Client: How does a binder grip a surface crowded with carboxylates, which are costly to pull out of water, next to a patch of nonpolar side chains? My target is a nucleotidyltransferase domain-containing protein from Synechococcales.

Target: MAALSTLGRIRQARHESWLADLRRKTEEVGQACVKQGIGIEQVLLFGSRARGDFDGHSDVDLIAVGTTQQDAEAVADALADAHLGDDLIAMSRESWQRKARASHPTWRATFSEAVPIFQRGS

Starting nanobody: QVQLQESGGGLVQPGGSLRLSCAASGFKVRHRDMSWVRQAPGEGREWVSTIKRKGGETYYADSVEGRFTIARDNVKNTLYLLMDSLKSDDTAVYYCARLTMLPGHIEYDYWGQGTQVTVSS

In silico complex, binder last:
Amino acid sequence: MAALSTLGRIRQARHESWLADLRRKTEEVGQACVKQGIGIEQVLLFGSRARGDFDGHSDVDLIAVGTTQQDAEAVADALADAHLGDDLIAMSRESWQRKARASHPTWRATFSEAVPIFQRGS
Amino acid sequence: QVQLQESGGGLVQPGGSLRLSCAASGFKVRHRDMSWVRQAPGEGREWVSTIKRKGGETYYADSVEGRFTIARDNVKNTLYLLMDSLKSDDTAVYYCARLTMLPGHIEYDYWGQGTQVTVSS
Repeated sequence: MAALSTLGRIRQARHESWLADLRRKTEEVGQACVKQGIGIEQVLLFGSRARGDFDGHSDVDLIAVGTTQQDAEAVADALADAHLGDDLIAMSRESWQRKARASHPTWRATFSEAVPIFQRGS
Repeated sequence: QVQLQESGGGLVQPGGSLRLSCAASGFKVRHRDMSWVRQAPGEGREWVSTIKRKGGETYYADSVEGRFTIARDNVKNTLYLLMDSLKSDDTAVYYCARLTMLPGHIEYDYWGQGTQVTVSS
């Protein structure tokens, strides 16, 4: 593990704080979805912010996974209403599982880097 | 389920105007980037206009800029294309489509059925 510079330590601490805040806000949305009977399964962060190689202007990219596509769309709408996420992808459980098995290089990279920020039952 | 349904197409003379509507269900249009795309007979699909979720910014193809206006009505959950100063070259089937940002590219994940616009004297 490479040692972090002083600037690198400051950036990592800010990222961790930002991520903790995002997780807290997303947890609130997720619990509201559950209370409303929306089949939310998980929300994932992806892209440069998931990798930690972003700047302050980078988009916040979220994937909303629901039991059905309709559930996923409702979760994405709830996230957007809460002002979470710049780009939102809504996927059913089946679609998400299919993407995880796909050989397409872009989706494999996205799946491997995605960071769960809400999981039902957690 | 996500559905997009266009309406408002028709026959119009050059210089005329039309308003196309795209009624959306299964999601809120204000939460997504939305586009109009057209296809003339025997040609590929041509991007016309996009309205971005963030900031509500609008973008137009050079061929329609200044003549067409994209708009949305969040109460009716409907996307519009206001077309003025229509030309024969605008004759096409017009589709509304929802954009999704996928890793490494942009694609349209849902399309309407299309509405025909015919501009002829």

Consultant: Charge, hydrogen bonding and shape all need weighing. Every structure and effect here comes from computational prediction of the interface, not from measurement. Numbering is sequential along each chain, and residues are the nanobody's unless I assign them to the target.

Client: What do M101I and P103R do in CDR3?

Consultant: M101 rests against target D87, while P103 grazes target F46, T106 and T110. The pair is predicted to be harmless but no help, so the parent sequence stays. I101 nearly loses contact. R103 meets target T106 and A109 and forms a salt bridge with target E113, though near the target's positive R51. Gains and losses may cancel.

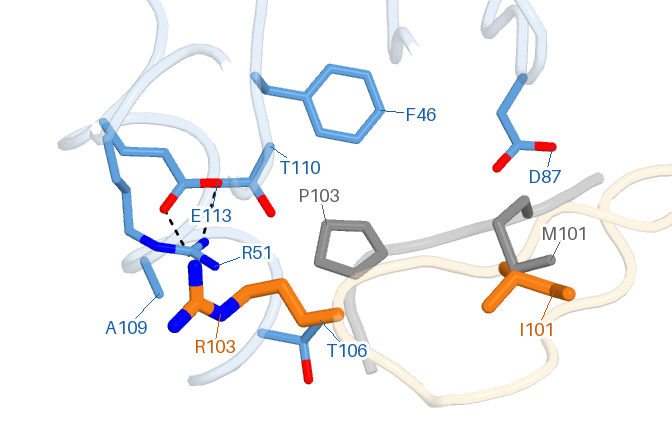
P103R and M101I near target D87 and E113, with old side chains gray, new ones orange and target residues blue. These views use one predicted model apiece and draw its polar contacts as dashes; the text follows the consensus of the predictions, so the two can differ.

Client: What about L102S with Y110H?

Consultant: L102 lies against target W107, and Y110 skims target Q69 and E73. Predicted affinity is far lower, and no reliable binding arrangement emerges. Losing leucine's nonpolar surface is a plausible cause, though Y110H may contribute.

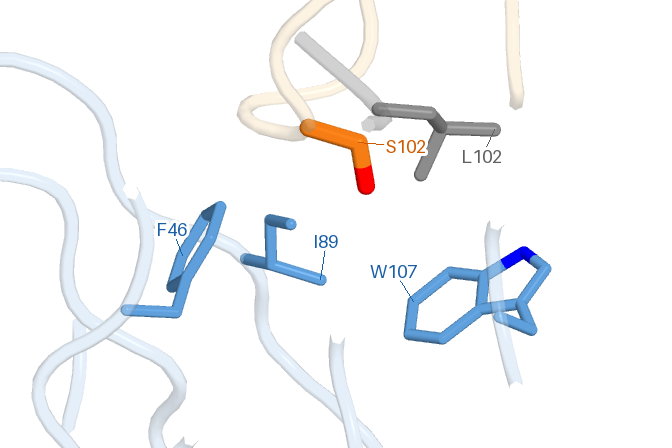
L102S overlaid on the parent sequence's pose, beside target F46, I89 and W107.

Client: And K54R with T100S?

Consultant: K54, in CDR2, forms a salt bridge with target D86, and T100 brushes target I89. The calculation strongly disfavors this variant and cannot place it with confidence. Both replacements are conservative, and the contacts offer no explanation.

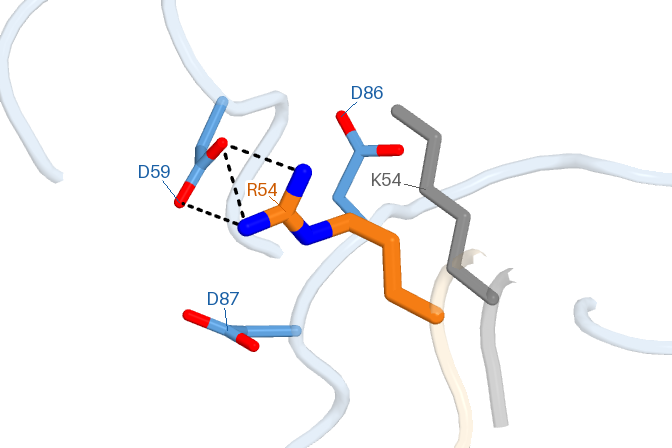
K54R beside target D59, D86 and D87.

Client: How do R98F and M101Q fare?

Consultant: R98 in CDR3 pairs with target E73, and M101 leans on target D87. The modelled interaction gets much weaker, leaving the pose uncertain. Phenylalanine cannot keep the salt bridge, which may be part of the cost.

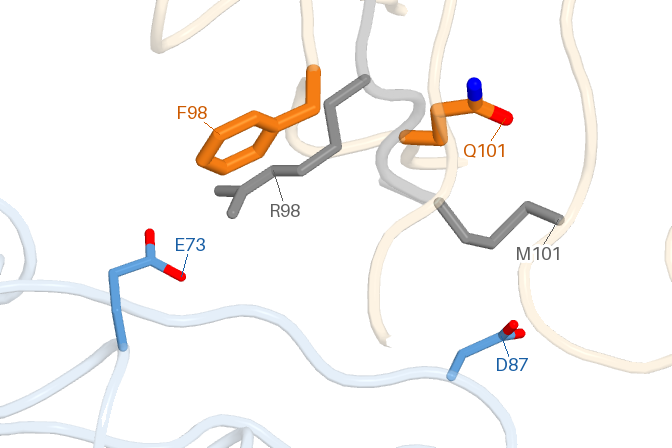
M101Q and R98F with target E73 and D87.

Client: Suppose M101R accompanies P103R?

Consultant: Again, methionine sits on target D87 and proline makes only glancing contacts. This pair is predicted to boost binding and enters the parent sequence. R103 bridges to target E113 as before, R101 skims target D87 and I89, and L102 gains packing on target F46 and T110. Only position 101 differs from the first variant, so arginine seems to suit this acidic neighborhood better than isoleucine.

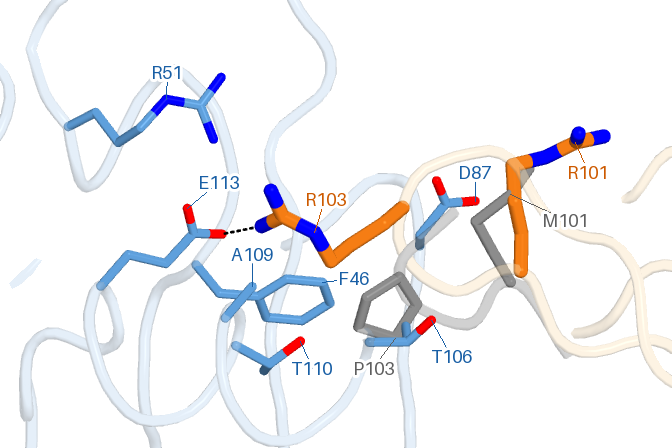
P103R and M101R with target R51, D87, T106 and E113.

Client: What happens with H31K and L102Y?

Consultant: H31 in CDR1 hydrogen-bonds to target D77 and D81, and L102 nestles among target F46, T106, W107 and T110. Predicted affinity is much lower. K31 pairs with target D81, but K28 and R30 lose their bridges to it, and Y102 keeps only target F46 and T106. Lysine may displace its neighbors, and tyrosine may be too bulky.

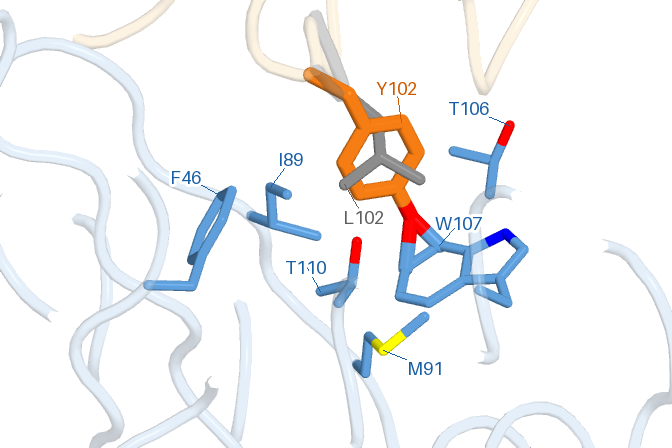
L102Y among target F46, T106, W107 and T110.

Client: And K28H with L102I?

Consultant: K28 in CDR1 pairs with target D81 and bonds through its backbone to target D77, while L102 occupies the patch around target W107. These replacements are predicted to be harmful. H28 bonds to target D77 without the salt bridge, and I102 trades target F46 and T110 for I89. Branching nearer the backbone may spoil the fit.

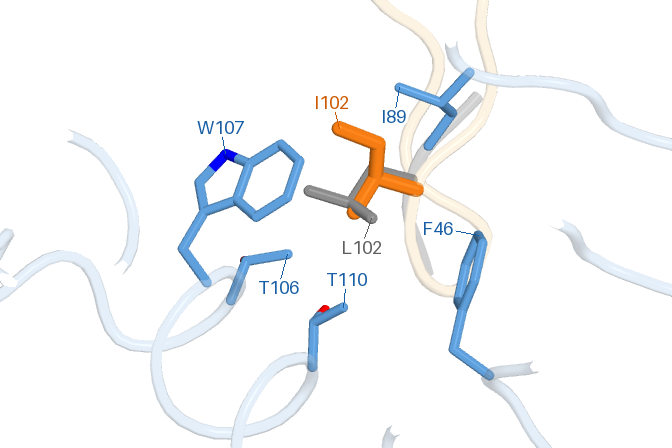
L102I beside target F46, I89 and W107.

Client: What of F27R with T100L?

Consultant: F27 lightly touches target E73 and D77, as T100 does target L88 and I89. The modelled interaction gets far weaker. R27 bridges to target D77 and L100 meets target I89, but K28 loses its packing and salt bridge, and framework V2 leaves target E73. The new contacts apparently come at the expense of established ones.

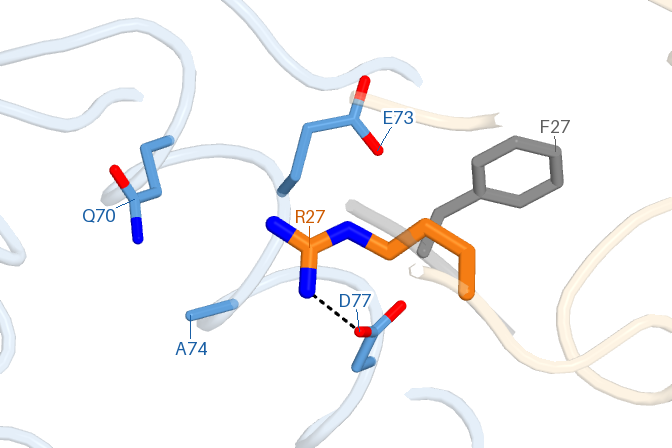
F27R near target E73 and D77.

Client: How about K54R with L102T?

Consultant: K54 pairs with target D86, and L102 spans the patch from target F46 to W107. The variant is predicted to diminish binding. R54 keeps the bridge, but T102 holds only target T106, on which R103 stops packing. Threonine is probably too small and polar, although K54R also appears in an earlier disfavored pair.

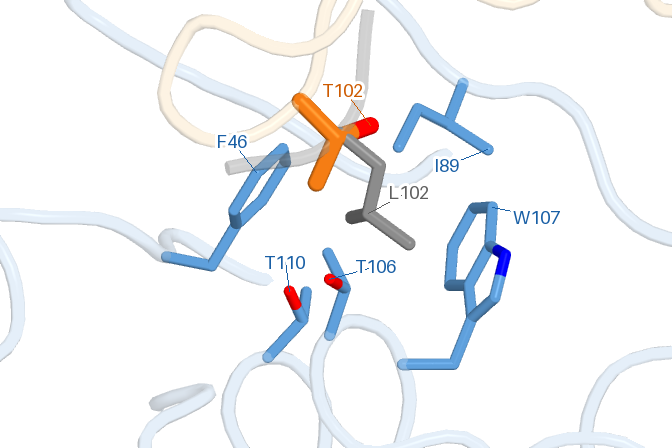
L102T with target F46, T106 and W107.

Client: What follows from R101G and Y110M?

Consultant: Both old side chains make marginal contact, R101 with target D87 and I89, Y110 with target Q69 and E73. Predicted affinity is about the same, so the parent sequence stands. The new residues remain peripheral, while contacts elsewhere shift both ways. Neither old side chain seems essential.

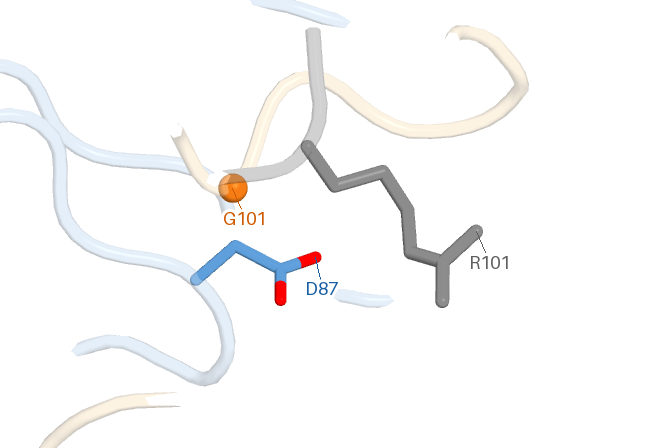
R101G beside target D87.

Client: And G26E with F27M in CDR1?

Consultant: Both old residues brush target E73, and F27 also reaches target D77. The calculation disfavors the pair. E26 and M27 hardly engage the target. An added carboxylate near target E73 may be repelled, or the loop may depend on glycine's flexibility or phenylalanine's bulk.

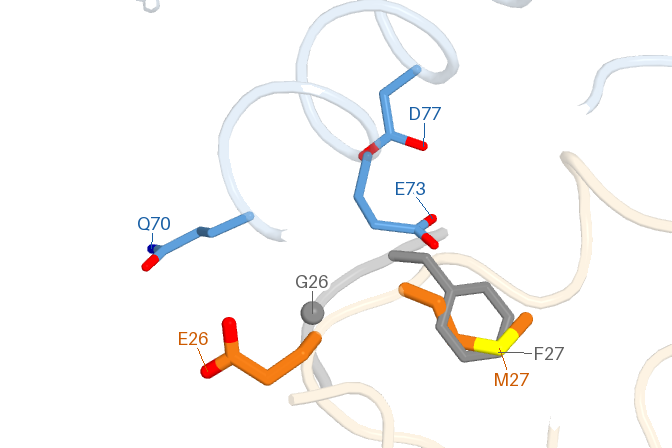
G26E and F27M near target Q70, E73 and D77.

Client: What do D33N and R101M do?

Consultant: D33 in CDR1 has no stable partner, though it lies near target D87 in the starting design. R101 grazes that same aspartate. The pair is predicted to be helpful and is carried forward. N33 and the M101 backbone both hydrogen-bond to target D87, and K54 gains a bridge to target D59. Exchanging a repelling carboxylate for a neutral donor is a likely reason, though neither replacement is isolated.

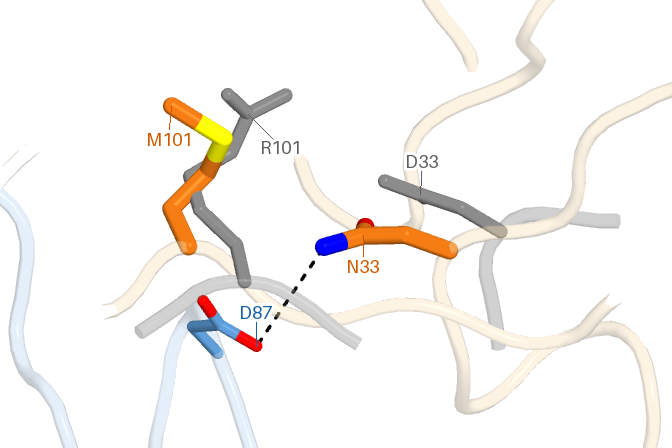
R101M and D33N around target D87.

Client: What about K28F and R32F?

Consultant: K28 holds target D77 and D81, and R32 pairs with target E73. Predicted affinity is far lower. Both rings make only faint contact, and several CDR3 contacts disappear. This acidic helix probably needs polar partners.

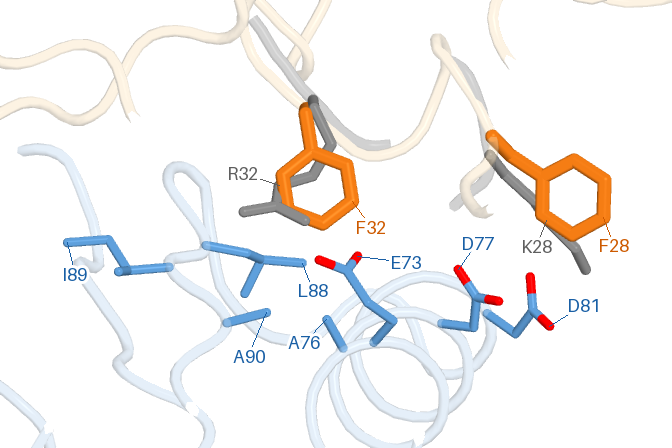
R32F and K28F beside target E73, D77 and D81.

Client: How do M101I and R103M compare with the parent sequence?

Consultant: The M101 backbone bonds to target D87, and R103 bridges to target E113. The modelled interaction gets weaker. I101 loses the hydrogen bond, and M103 touches target T106 and E113 without pairing charges. Those losses seem to outweigh any relief of repulsion from target R51.

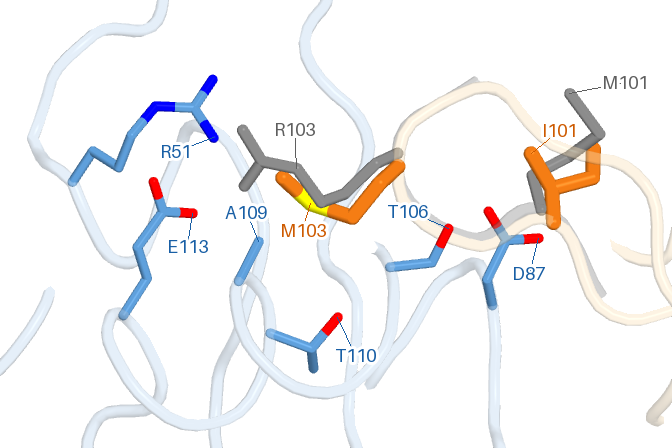
R103M and M101I with target R51, D87 and E113.

Client: And K28T with T100N?

Consultant: K28 engages target D77 and D81, while T100 bonds to target D87 and rests on target I89. The calculation favors this variant, which becomes the parent sequence. T28 bonds to target D77, and N100 stays against target I89. Elsewhere, K52 gains a bridge to target D59, and R32 and L102 gain packing on target L88 and I89 respectively, while R30, M101 and L102 each lose a contact. The interface may settle differently, since the local contacts alone do not explain the gain.

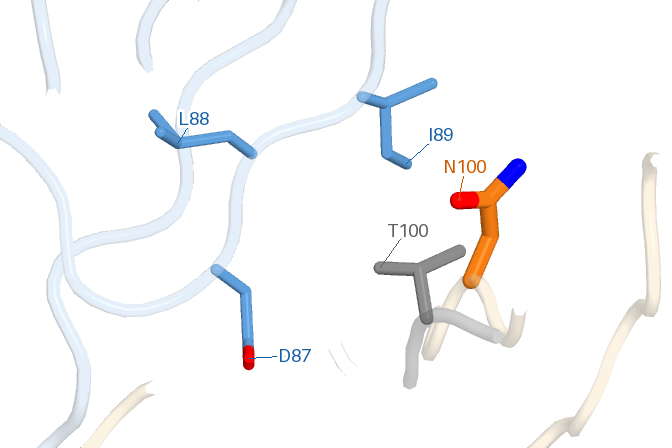
T100N beside target D87, L88 and I89.

Client: Which variant ranks highest overall?

Consultant: That one, with K28T, D33N, T100N and P103R relative to the start. Its predicted binding is far stronger, and its interface is modelled with confidence.

Its sequence: QVQLQESGGGLVQPGGSLRLSCAASGFTVRHRNMSWVRQAPGEGREWVSTIKRKGGETYYADSVEGRFTIARDNVKNTLYLLMDSLKSDDTAVYYCARLNMLRGHIEYDYWGQGTQVTVSS

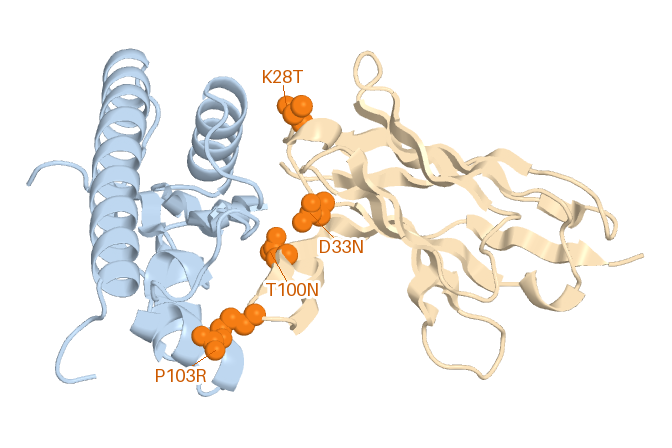
The whole final complex, with the target pale blue, the binder pale orange and side chains that differ from the start as orange spheres.

Client: So what does this target want from a binder?

Consultant: The predictions favor positive charges and hydrogen-bond donors facing its acids. R32 and R98 meet target E73, K52 and K54 meet target D59, and R103 meets target E113. Uncharged polar groups serve too, with T28 and H31 at target D77 and N33 at target D87. At position 102 they favor leucine, fitted against target F46, I89 and W107.

Because the replacements come in pairs, individual blame is tentative. Still, the predictions argue against smaller, aromatic or beta-branched residues at 102, acids facing the target's acids, and nonpolar substitutes for salt-bridging arginines. They also caution against extra positive charges at 27 or 31, where these may displace existing contacts.